Student: The target is a HotDog ACOT-type domain-containing protein from unclassified Candidatus Eisenbacteria.

Target sequence: MSADTPQQGHRVADSVTQMSQLVLPHEANVHGSVLGGTVMHWIDLAAAVTANRHCRRPVVTAAIDEMSFEAPIQVGQLALLCGRITLVDRSSMEIRVDVESEDLLSGERRHTSTAFVTFVALDTETGRPTPVPPLILETEEERAENARAQERRRLRLERRQAAKQRASTEARRRAPA

Starting antibody Fv: VH: EVQLQQSGAELVKAGASVKLSCPASGLRLTAYIAHWVKQRPEQGLEWIGRIIQGFNHTKFDPKFQGKATITADTSSNTAYLQLSSLTSEDTAVYYCARQITLNDLYWGQGTTLTVSS VL: DIQMTQSSSSFSVSLGDRVTITCKATEDLEKYLAWYQQKPGSAPRLLISGASTLQTGVPSRFSGSGSGKDYTLSITSLQTEDVATYYCQQLYSAPWTFGGGTKLEIK

Here is the predicted structure of the unmutated complex.
């Protein structure tokens, strides 16, 4: 049995990751709203932990799908991040990260963003992609999310293939006559 | 877009140690592979080693075992190369390179190290 | 360790030439190979990853091919800005060694 071959699948629930971040003044713009780049870093961190918990291998970020920032997070609020795996491929994992803000005095929470991050698991010795455990889907909600994730992956692959085709065609057509 | 701005040129005496830095700007990722590469004047490229940042896993070319130490600091998005017991053979340009995906590698501008007697 | 051999240390070339640079590994790389361009005073620039994948912003006159132990970088119509030193690097297993480089020089 290869050391790189996982023996069994893991449930979505097994790797769910929750993080809390208090928003500090240096992390915000002059209006007191947290910088988008800071939120993206927190999203990447939550997603990386989630991916690692699923595969127990080092991971690298392969893609971050941008999304609308629906509400700002203010200095003095908590940013609450929840990461969960939506799709596993041979060596890759897509993680959904939901971000909420929480007012510390009232406890009021507001959804602020959702992001999708794709990671590739690596073999420590070679640095090459390594297989990850299959994903076990337990609920209808998880199955529905997985179906949407498969569509997101399909569209990403089609766009990459189309870009390669255009680059190759342009090279032929633009070669000196 | 990721940009790597390596620390400035160093003039260091033989026998000393030096620590070179490679802070990144742009998208700040938690887990990545950072490589260090040596190029002596008018010579080819030599891979020194790499770190899988976030997991602190390092690998080195055997030629640099005991000479080089590679570390990373996630909070500052910075990779480091420390070279010990410097000799004239260590005079070179040192490049950092950050592997974002399996197929994407971004290079810093290089740091020139000069080791004086 | 995997050793990488580039067939020539230099080529004399003319503008408009088709140039082919080869790289041979001591082991099967499964296409875990990259090509770099380096101009004097500058950092290397990644041209091709995964043996054949052209990087964004790299002119389409560059192409890569090969499998197993043998890999090729081609330039179909050499331009003045292509005069540089070209390196291959295997990314199959550590240490991730480079080839010795191939310098293109104008005749």
């Amino acid at each position: 049995m290869s050391a790189d071959t996982p023996q069994q699948g893991h449930r979505v629930a097994d790797s769910v990751t929750q993080m809390s971040q208090l928003v500090l003044p240096h992390e915000a713009n002059v209006h007191g709203s947290v910088l988008g780049g800071t939120v993206m870093h927190w999203i990447d961190l939550a997603a990386a932990v989630t991916a690692n918990r699923h595969c127990r291998r080092p991971v690298v970020t392969a893609a971050i799908d941008e999304m609308s920032f629906e509400a700002p997070i203010q200095v003095g609020q908590l940013a609450l991040l929840c990461g969960r795996i939506t799709l596993v491929d041979r060596s890759s994992m897509e993680i959904r990260v939901d971000v909420e803000s929480e007012d510390l005095l009232s406890g009021e929470r507001r959804h602020t963003s959702t992001a999708f991050v794709t990671f590739v698991a690596l073999d420590t010795e070679t640095g090459r992609p390594t297989p990850v455990p299959p994903l076990i889907l337990e609920t209808e909600e998880e199955r529905a999310e997985n179906a949407r994730a498969q569509e997101r992956r399909r569209l990403r692959l089609e766009r990459r293939q189309a870009a390669k085709q255009r680059a190759s065609t342009e090279a032929r057509r633009r070669a000196p006559a | 877009e990721v940009q790597l701005q390596q620390s400035g040129a160093e003039l260091v005496k033989a026998g000393a140690s030096v620590k070179l830095s490679c802070p990144a700007s742009g998208l700040r990722l938690t887990a990545y592979i950072a490589h260090w590469v040596k190029q002596r004047p008018e010579q080819g490229l030599e891979w020194i080693g790499r770190i899988i940042q976030g997991f602190n896993h390092t690998k080195f070319d055997p030629k640099f075992q005991g000479k080089a130490t590679i570390t990373a600091d996630t909070s500052s998005n910075t990779a480091y190369l420390q070279l010990s017991s410097l000799t004239s053979e260590d005079t070179a340009v040192y490049y950092c390179a950050r592997q974002i995906t399996l197929n994407d590698l971004y290079w810093g501008q290089g740091t020139t190290l000069t080791v004086s007697s | 360790d995997i050793q990488m051999t580039q067939s020539s240390s230099s080529f004399s070339v003319s503008l408009g030439d088709r140039v082919t640079i080869t790289c041979k590994a001591t082991e099967d790389l499964e296409k875990y190979l990259a090509w770099y361009q380096q101009k004097p005073g500058s950092a290397p620039r990644l041209l091709i990853s995964g043996a054949s994948t052209l990087q964004t912003g790299v002119p389409s006159r560059f192409s890569g091919s090969g499998s197993g132990k043998d890999y090729t970088l081609s330039i179909t119509s050499l331009q003045t800005e292509d005069v540089a030193t070209y390196y291959c690097q295997q990314l199959y297993s550590a240490p991730w060694t480079f080839g010795g480089g191939t310098k293109l020089e104008i005749k």

All structures and binding changes here are computed predictions, not measurements.

Numbering each chain sequentially, with H: and L: for the binder's heavy and light chains and no prefix for the target, do H:Arg28His, H:Ala31Leu and H:Asn56Gly make this binder stickier?

Tutor: No, it is predicted to be far less sticky. In the starting design, the backbone of H:Arg28 hydrogen-bonds to His41, while the other two residues have no consistent partner. The variant cannot be placed reliably on the target, so contacts cannot explain the drop. The starting design remains our best so far, the incumbent.

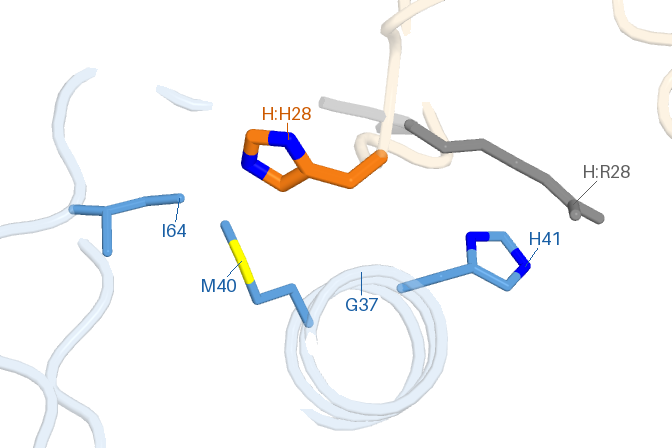
H:Arg28His is shown near Gly37, Met40, His41 and Ile64, with the old side chain gray, the new one orange and target residues blue. The close-ups each come from a single predicted structure, whose polar contacts are dashed; some don't hold up in repeat predictions, and the text doesn't count them.

Student: Would H:Phe55Met be expected to raise or lower binding relative to the incumbent?

Tutor: Lower it, most likely, and by a lot. The phenylalanine rests against Pro58, whereas the methionine variant has no dependable binding geometry. Aromatic rings stack well on proline, and a flexible chain may be a poor substitute for that flat face.

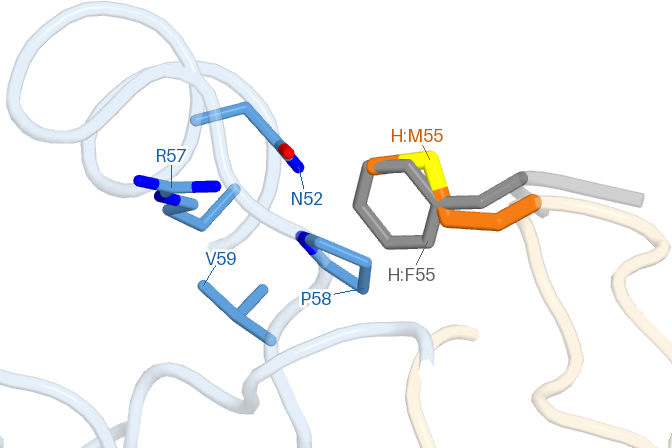
H:Phe55Met is shown with Asn52, Arg57, Pro58 and Val59.

Student: Would H:Arg50Leu with L:Tyr92Asp count as affinity-maturing?

Tutor: No, predicted affinity erodes severely. H:Arg50 hydrogen-bonds to the backbone of Thr124, which a leucine side chain cannot do. L:Tyr92 lies against Arg128 and also bonds to it through its own backbone. Either edit could be costly, but the variant's placement is too uncertain to say.

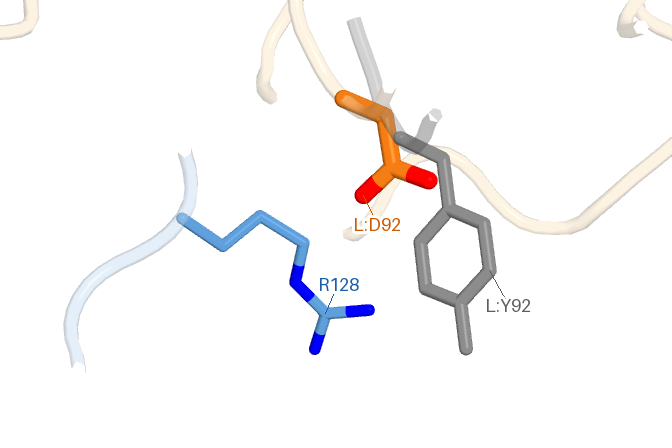
L:Tyr92Asp is shown beside Arg128.

Student: Is H:Phe55Leu plus L:Tyr32Leu positive, negative or null for affinity?

Tutor: Strongly negative, by prediction. The edits remove rings that sit against Pro58 and Arg128 respectively, and no convincing complex emerges. Leucine is hydrophobic too, so shape may matter, though the two effects cannot be separated.

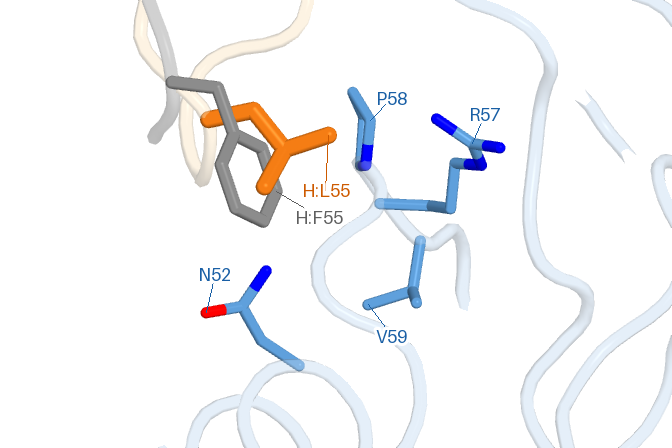
H:Phe55Leu is shown near Asn52, Arg57, Pro58 and Val59, with the variant laid onto the earlier design's pose.

Student: Does H:Ile100Thr make the binder stickier?

Tutor: No, less sticky in the model. The isoleucine, in CDR-H3, only grazes Val60 and Thr61, and threonine keeps just the brush with Thr61. A smaller, more polar side chain may cover Val60 less well, but such light contacts offer a thin explanation.

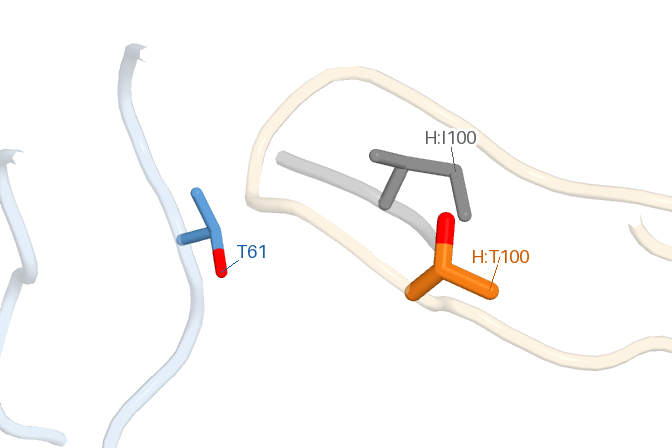
H:Ile100Thr is shown beside Thr61.

Student: Should L:Ala94Phe raise or lower binding?

Tutor: Raise it, the prediction says. Alanine makes no lasting contact from this CDR-L3 position, while phenylalanine lies along the target loop at Glu125, Thr126 and Gly127. The added surface apparently outweighs a hydrogen bond lost between H:Thr30 and Asp44. This variant becomes the incumbent.

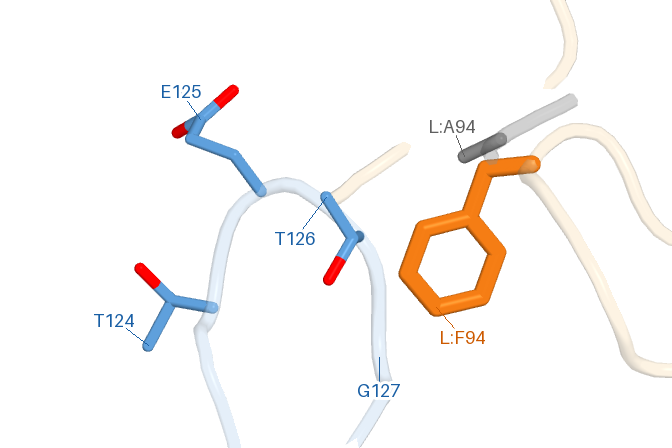
L:Ala94Phe is shown with Thr124, Glu125, Thr126 and Gly127.

Student: Would H:Arg28Phe, L:Tyr32Trp and L:Leu91Tyr together mature affinity?

Tutor: Yes, they mature the computed affinity. H:Phe28 keeps the backbone bond to His41 and adds contact with Gly37. L:Trp32 still covers Arg128, and its larger ring reaches Pro129. Position L:91 has no steady target partner before or after. Elsewhere, H:Lys59 settles against Glu125 and L:Ser60 hydrogen-bonds to Arg174. Broader aromatic contact is a plausible cause, but no single edit can be credited. All three carry forward.

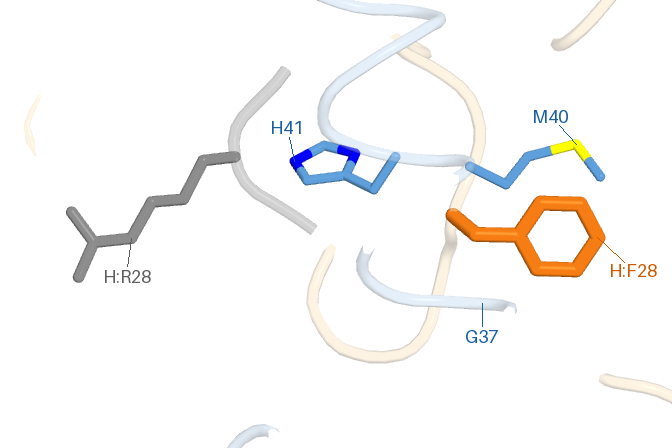
H:Arg28Phe is shown near Gly37, Met40 and His41, with the old binder laid onto the new pose.

Student: How do L:Tyr92Trp, L:Ser93Gly and L:Phe94Val rate for affinity?

Tutor: Negative, as modelled. L:Trp92 stays against Arg128 but loses the backbone bond, and glycine, like serine, only skims Thr126 and Arg128. L:Val94 touches Thr126 and gains a backbone-to-backbone bond with it, yet gives up Glu125 and Gly127. The binder shifts, gaining contacts in CDR-H1 while losing heavy-chain contacts with Arg57, Thr124 and Pro129, so blame is hard to assign.

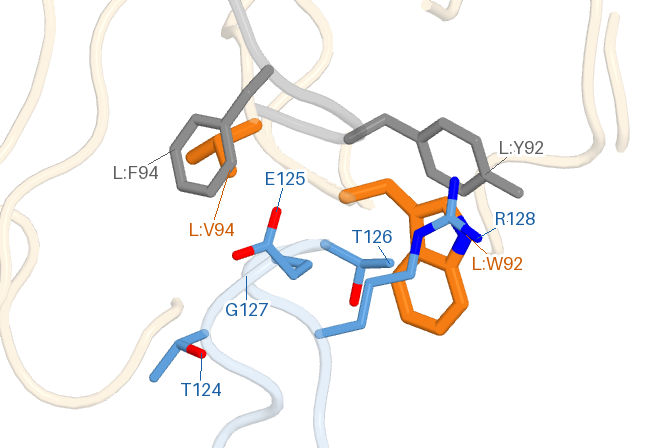
L:Phe94Val and L:Tyr92Trp are shown with the target stretch from Thr124 to Arg128.

Student: Do H:Tyr32Phe, H:Phe55Gln and L:Tyr92Asp make it stickier?

Tutor: No, it is expected to be much less sticky. Position H:32 loses a faint touch on Val59. Where H:Phe55 presses against Arg57 and Pro58, glutamine merely brushes Asn52 and Pro58. L:Asp92 forms a salt bridge with Arg128, replacing tyrosine's packing and backbone bond. The charge pair seems unable to repay the combined losses.

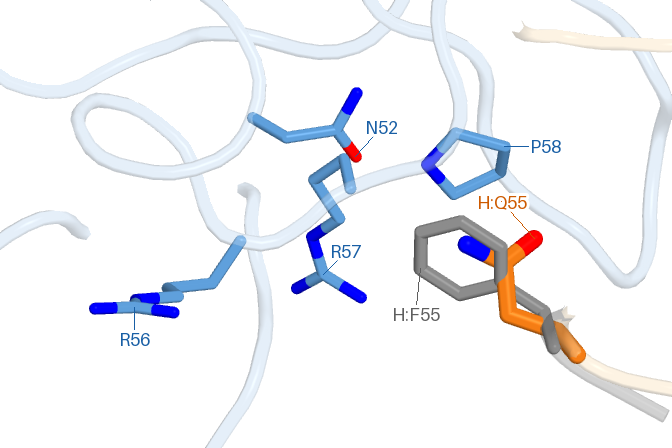
H:Phe55Gln is shown with Asn52, Arg56, Arg57 and Pro58.

Student: Would H:Phe28Asn raise or lower binding?

Tutor: Lower it, according to the model. Phenylalanine meets Gly37 and bonds through its backbone to His41, while asparagine gives up both and sits against Asp44. Since even the backbone bond goes, the ring may help position CDR-H1 along this target helix.

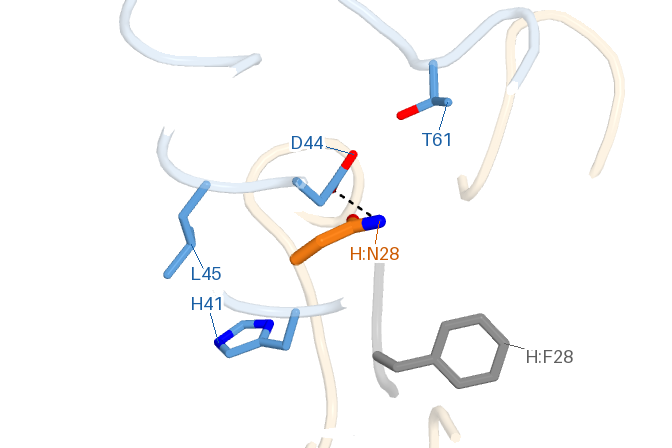
H:Phe28Asn is shown near His41, Asp44, Leu45 and Thr61, with the old binder laid onto the new pose.

Student: Is H:Leu29Phe with H:Phe55Val an affinity-maturing change?

Tutor: No, it erodes predicted affinity. H:Phe29 keeps leucine's contact with Asp44 and adds Met40 and Ile64, but the short H:Val55 no longer reaches Arg57 or Pro58. That loss probably dominates, in line with the earlier replacements at H:55, although the effect of H:Leu29Phe alone is unknown.

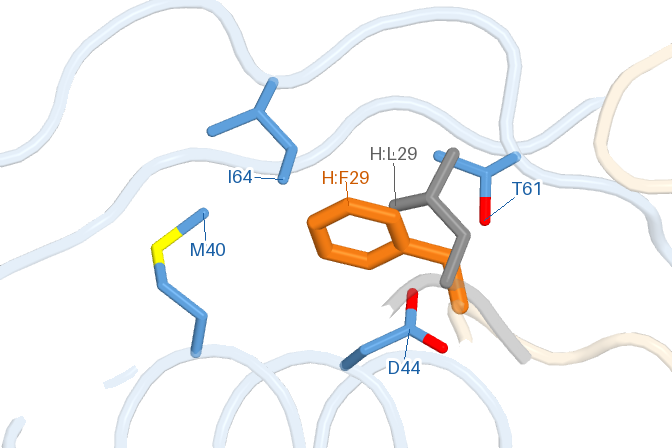
H:Leu29Phe is shown with Met40, Asp44, Thr61 and Ile64.

Student: Rate L:Phe94Pro as positive, negative or null for affinity.

Tutor: Negative is the expectation. Proline retains Glu125 and Thr126 but not Gly127. The binder shifts, adding CDR-H1 contacts while H:Ile52 leaves Thr124, H:Phe55 leaves Arg57 and L:Ser60 leaves Arg174. The variant with valine here also shifts, suggesting that the large ring helps seat the whole Fv.

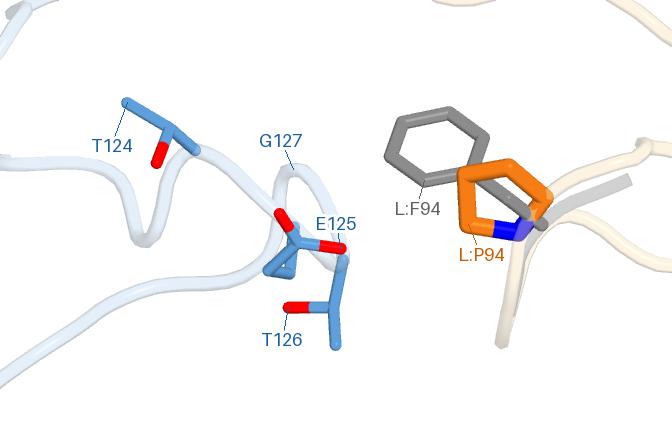
L:Phe94Pro is shown with Thr124, Glu125, Thr126 and Gly127.

Student: Do H:Tyr32Asn and L:Ser93Asn make the binder stickier?

Tutor: Yes, stickier by prediction. L:Ser93 only skims Thr126 and Arg128, whereas asparagine's longer side chain hydrogen-bonds to Arg128, a natural partner for an amide oxygen. H:Asn32 drops tyrosine's slight contact with Val59, but H:Ala31 now meets Val59 and H:Thr30 nestles against His41 and Leu45. H:Ile52 loses Thr124, and L:Ser60 loses Arg174. Either edit could supply the gain, and both join the incumbent.

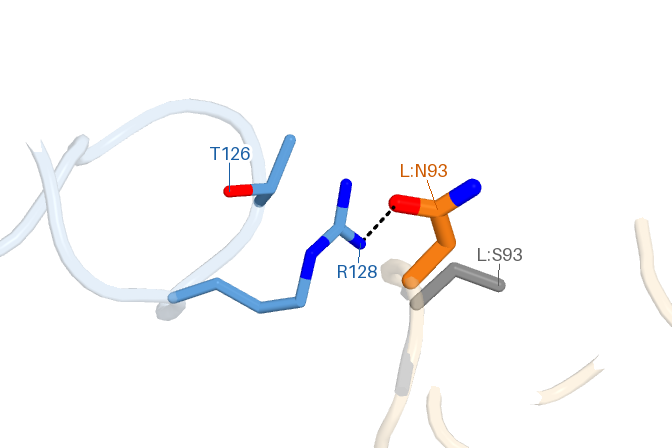
L:Ser93Asn is shown with Thr126 and Arg128.

Student: Would H:Ala31Met with H:Asn103Asp raise or lower binding?

Tutor: Neither; predicted binding is about unchanged. Methionine trades alanine's contact with Val59 for Leu45 and Ala48, and neither residue at H:103 engages the target consistently. H:Thr30 swaps a hydrogen bond to Asp44, which the incumbent has regained, for one to His41, and H:Phe55 picks up Val59. The exchanges appear to cancel, so the incumbent stays.

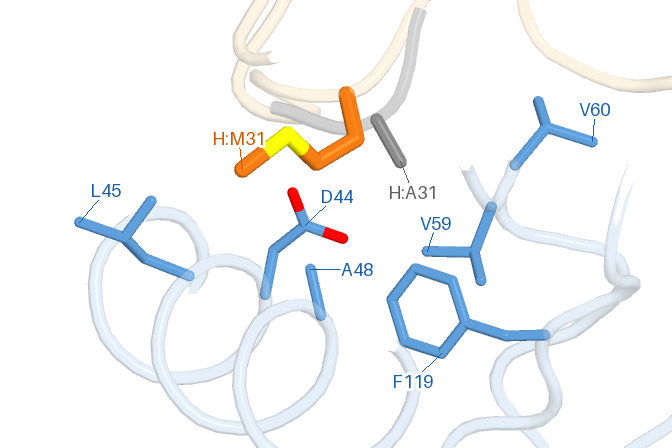
H:Ala31Met is shown with Asp44, Leu45, Ala48, Val59, Val60 and Phe119.

Student: Would H:Ala31Leu with H:Leu102Glu mature affinity?

Tutor: No, modelled affinity erodes. H:Leu31 touches Ala48 instead of Val59. H:Leu102 spans Val60 and Pro129, while glutamate keeps only Pro129, and a charge probably suits that nonpolar patch poorly. H:Thr30 also loses Leu45 and a hydrogen bond to Asp44, so the cost may be shared. New contacts from H:Phe55 to Val59 and H:Thr101 to Ala62 seem not to compensate.

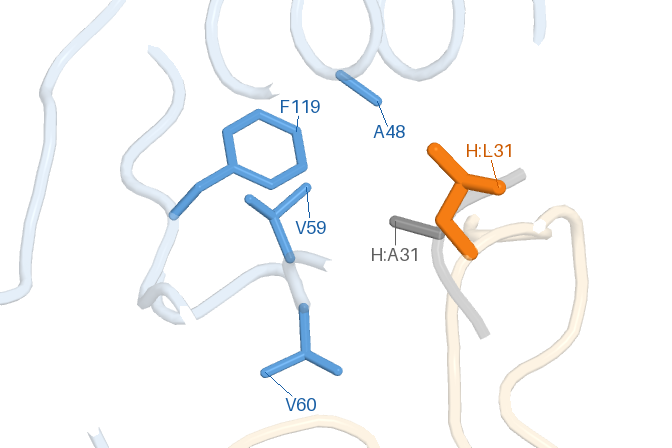
H:Ala31Leu is shown with Ala48, Val59, Val60 and Phe119.

Student: How would you rate H:Ala31Tyr with H:Phe55Tyr for affinity?

Tutor: Null, most likely, on these predictions. H:Tyr55 keeps a ring against Asn52 and Pro58, exchanges Arg57 for Val59, and hydrogen-bonds to Asn52 and the Val59 backbone. H:Tyr31 meets Ala48 rather than Val59. Meanwhile, H:Phe28 and H:Thr30 lose their packing against His41, and H:Thr30 loses a bond to Asp44. Gains in one loop may offset losses in the other, and neither edit is kept.

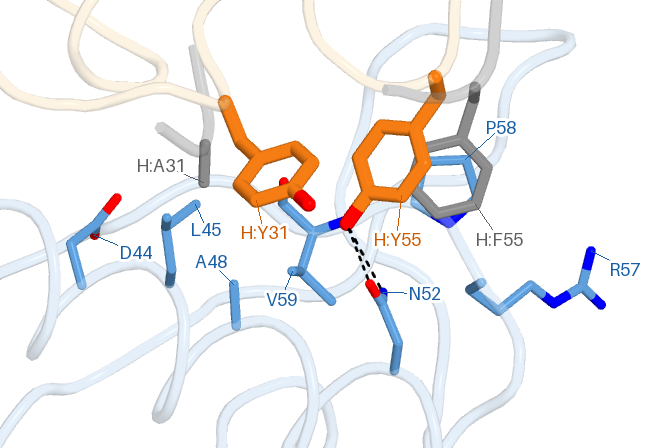
H:Phe55Tyr and H:Ala31Tyr are shown with Asp44, Leu45, Ala48, Asn52, Arg57, Pro58 and Val59.

Student: Which design is best overall?

Tutor: The incumbent carrying H:Arg28Phe, H:Tyr32Asn, L:Tyr32Trp, L:Leu91Tyr, L:Ser93Asn and L:Ala94Phe. It is predicted to bind far better than the starting design, and its interface is modelled with confidence.

Final sequence: VH: EVQLQQSGAELVKAGASVKLSCPASGLFLTANIAHWVKQRPEQGLEWIGRIIQGFNHTKFDPKFQGKATITADTSSNTAYLQLSSLTSEDTAVYYCARQITLNDLYWGQGTTLTVSS VL: DIQMTQSSSSFSVSLGDRVTITCKATEDLEKWLAWYQQKPGSAPRLLISGASTLQTGVPSRFSGSGSGKDYTLSITSLQTEDVATYYCQQYYNFPWTFGGGTKLEIK

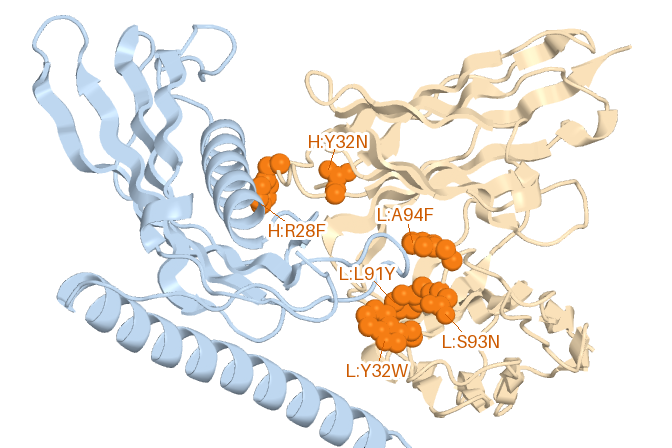
The whole final complex is shown with the target pale blue, the binder pale orange and the side chains that differ from the start as orange spheres.

Student: What does this target want from a binder?

Tutor: Along the loop from Thr124 to Pro129, the predictions favor aromatic cover with well-placed polar partners. The clearest case is phenylalanine at L:94, which beats both alanine and proline as a single edit. Around Arg128 they favor L:Trp32, L:Tyr92 and the hydrogen-bonding L:Asn93, though that evidence comes from combined edits. H:Arg50 bonds to the Thr124 backbone, and H:Lys59 forms a salt bridge with Glu125.

At Pro58 they favor a ring on H:55, with tyrosine a possible alternative to phenylalanine. On the helix bearing His41 and Asp44, they favor phenylalanine at H:28, supported by H:Leu29 and the hydrogen bonds of H:Thr30. Near Val60 they favor hydrophobic residues at H:100 and probably H:102, while variants with more bulk at H:31 show no net gain.

They argue against nonaromatic residues at H:55, smaller ones at L:94 and asparagine at H:28. They also caution against trading a ring for a matching charge, since both variants with aspartate at L:92 fare far worse, albeit alongside other edits.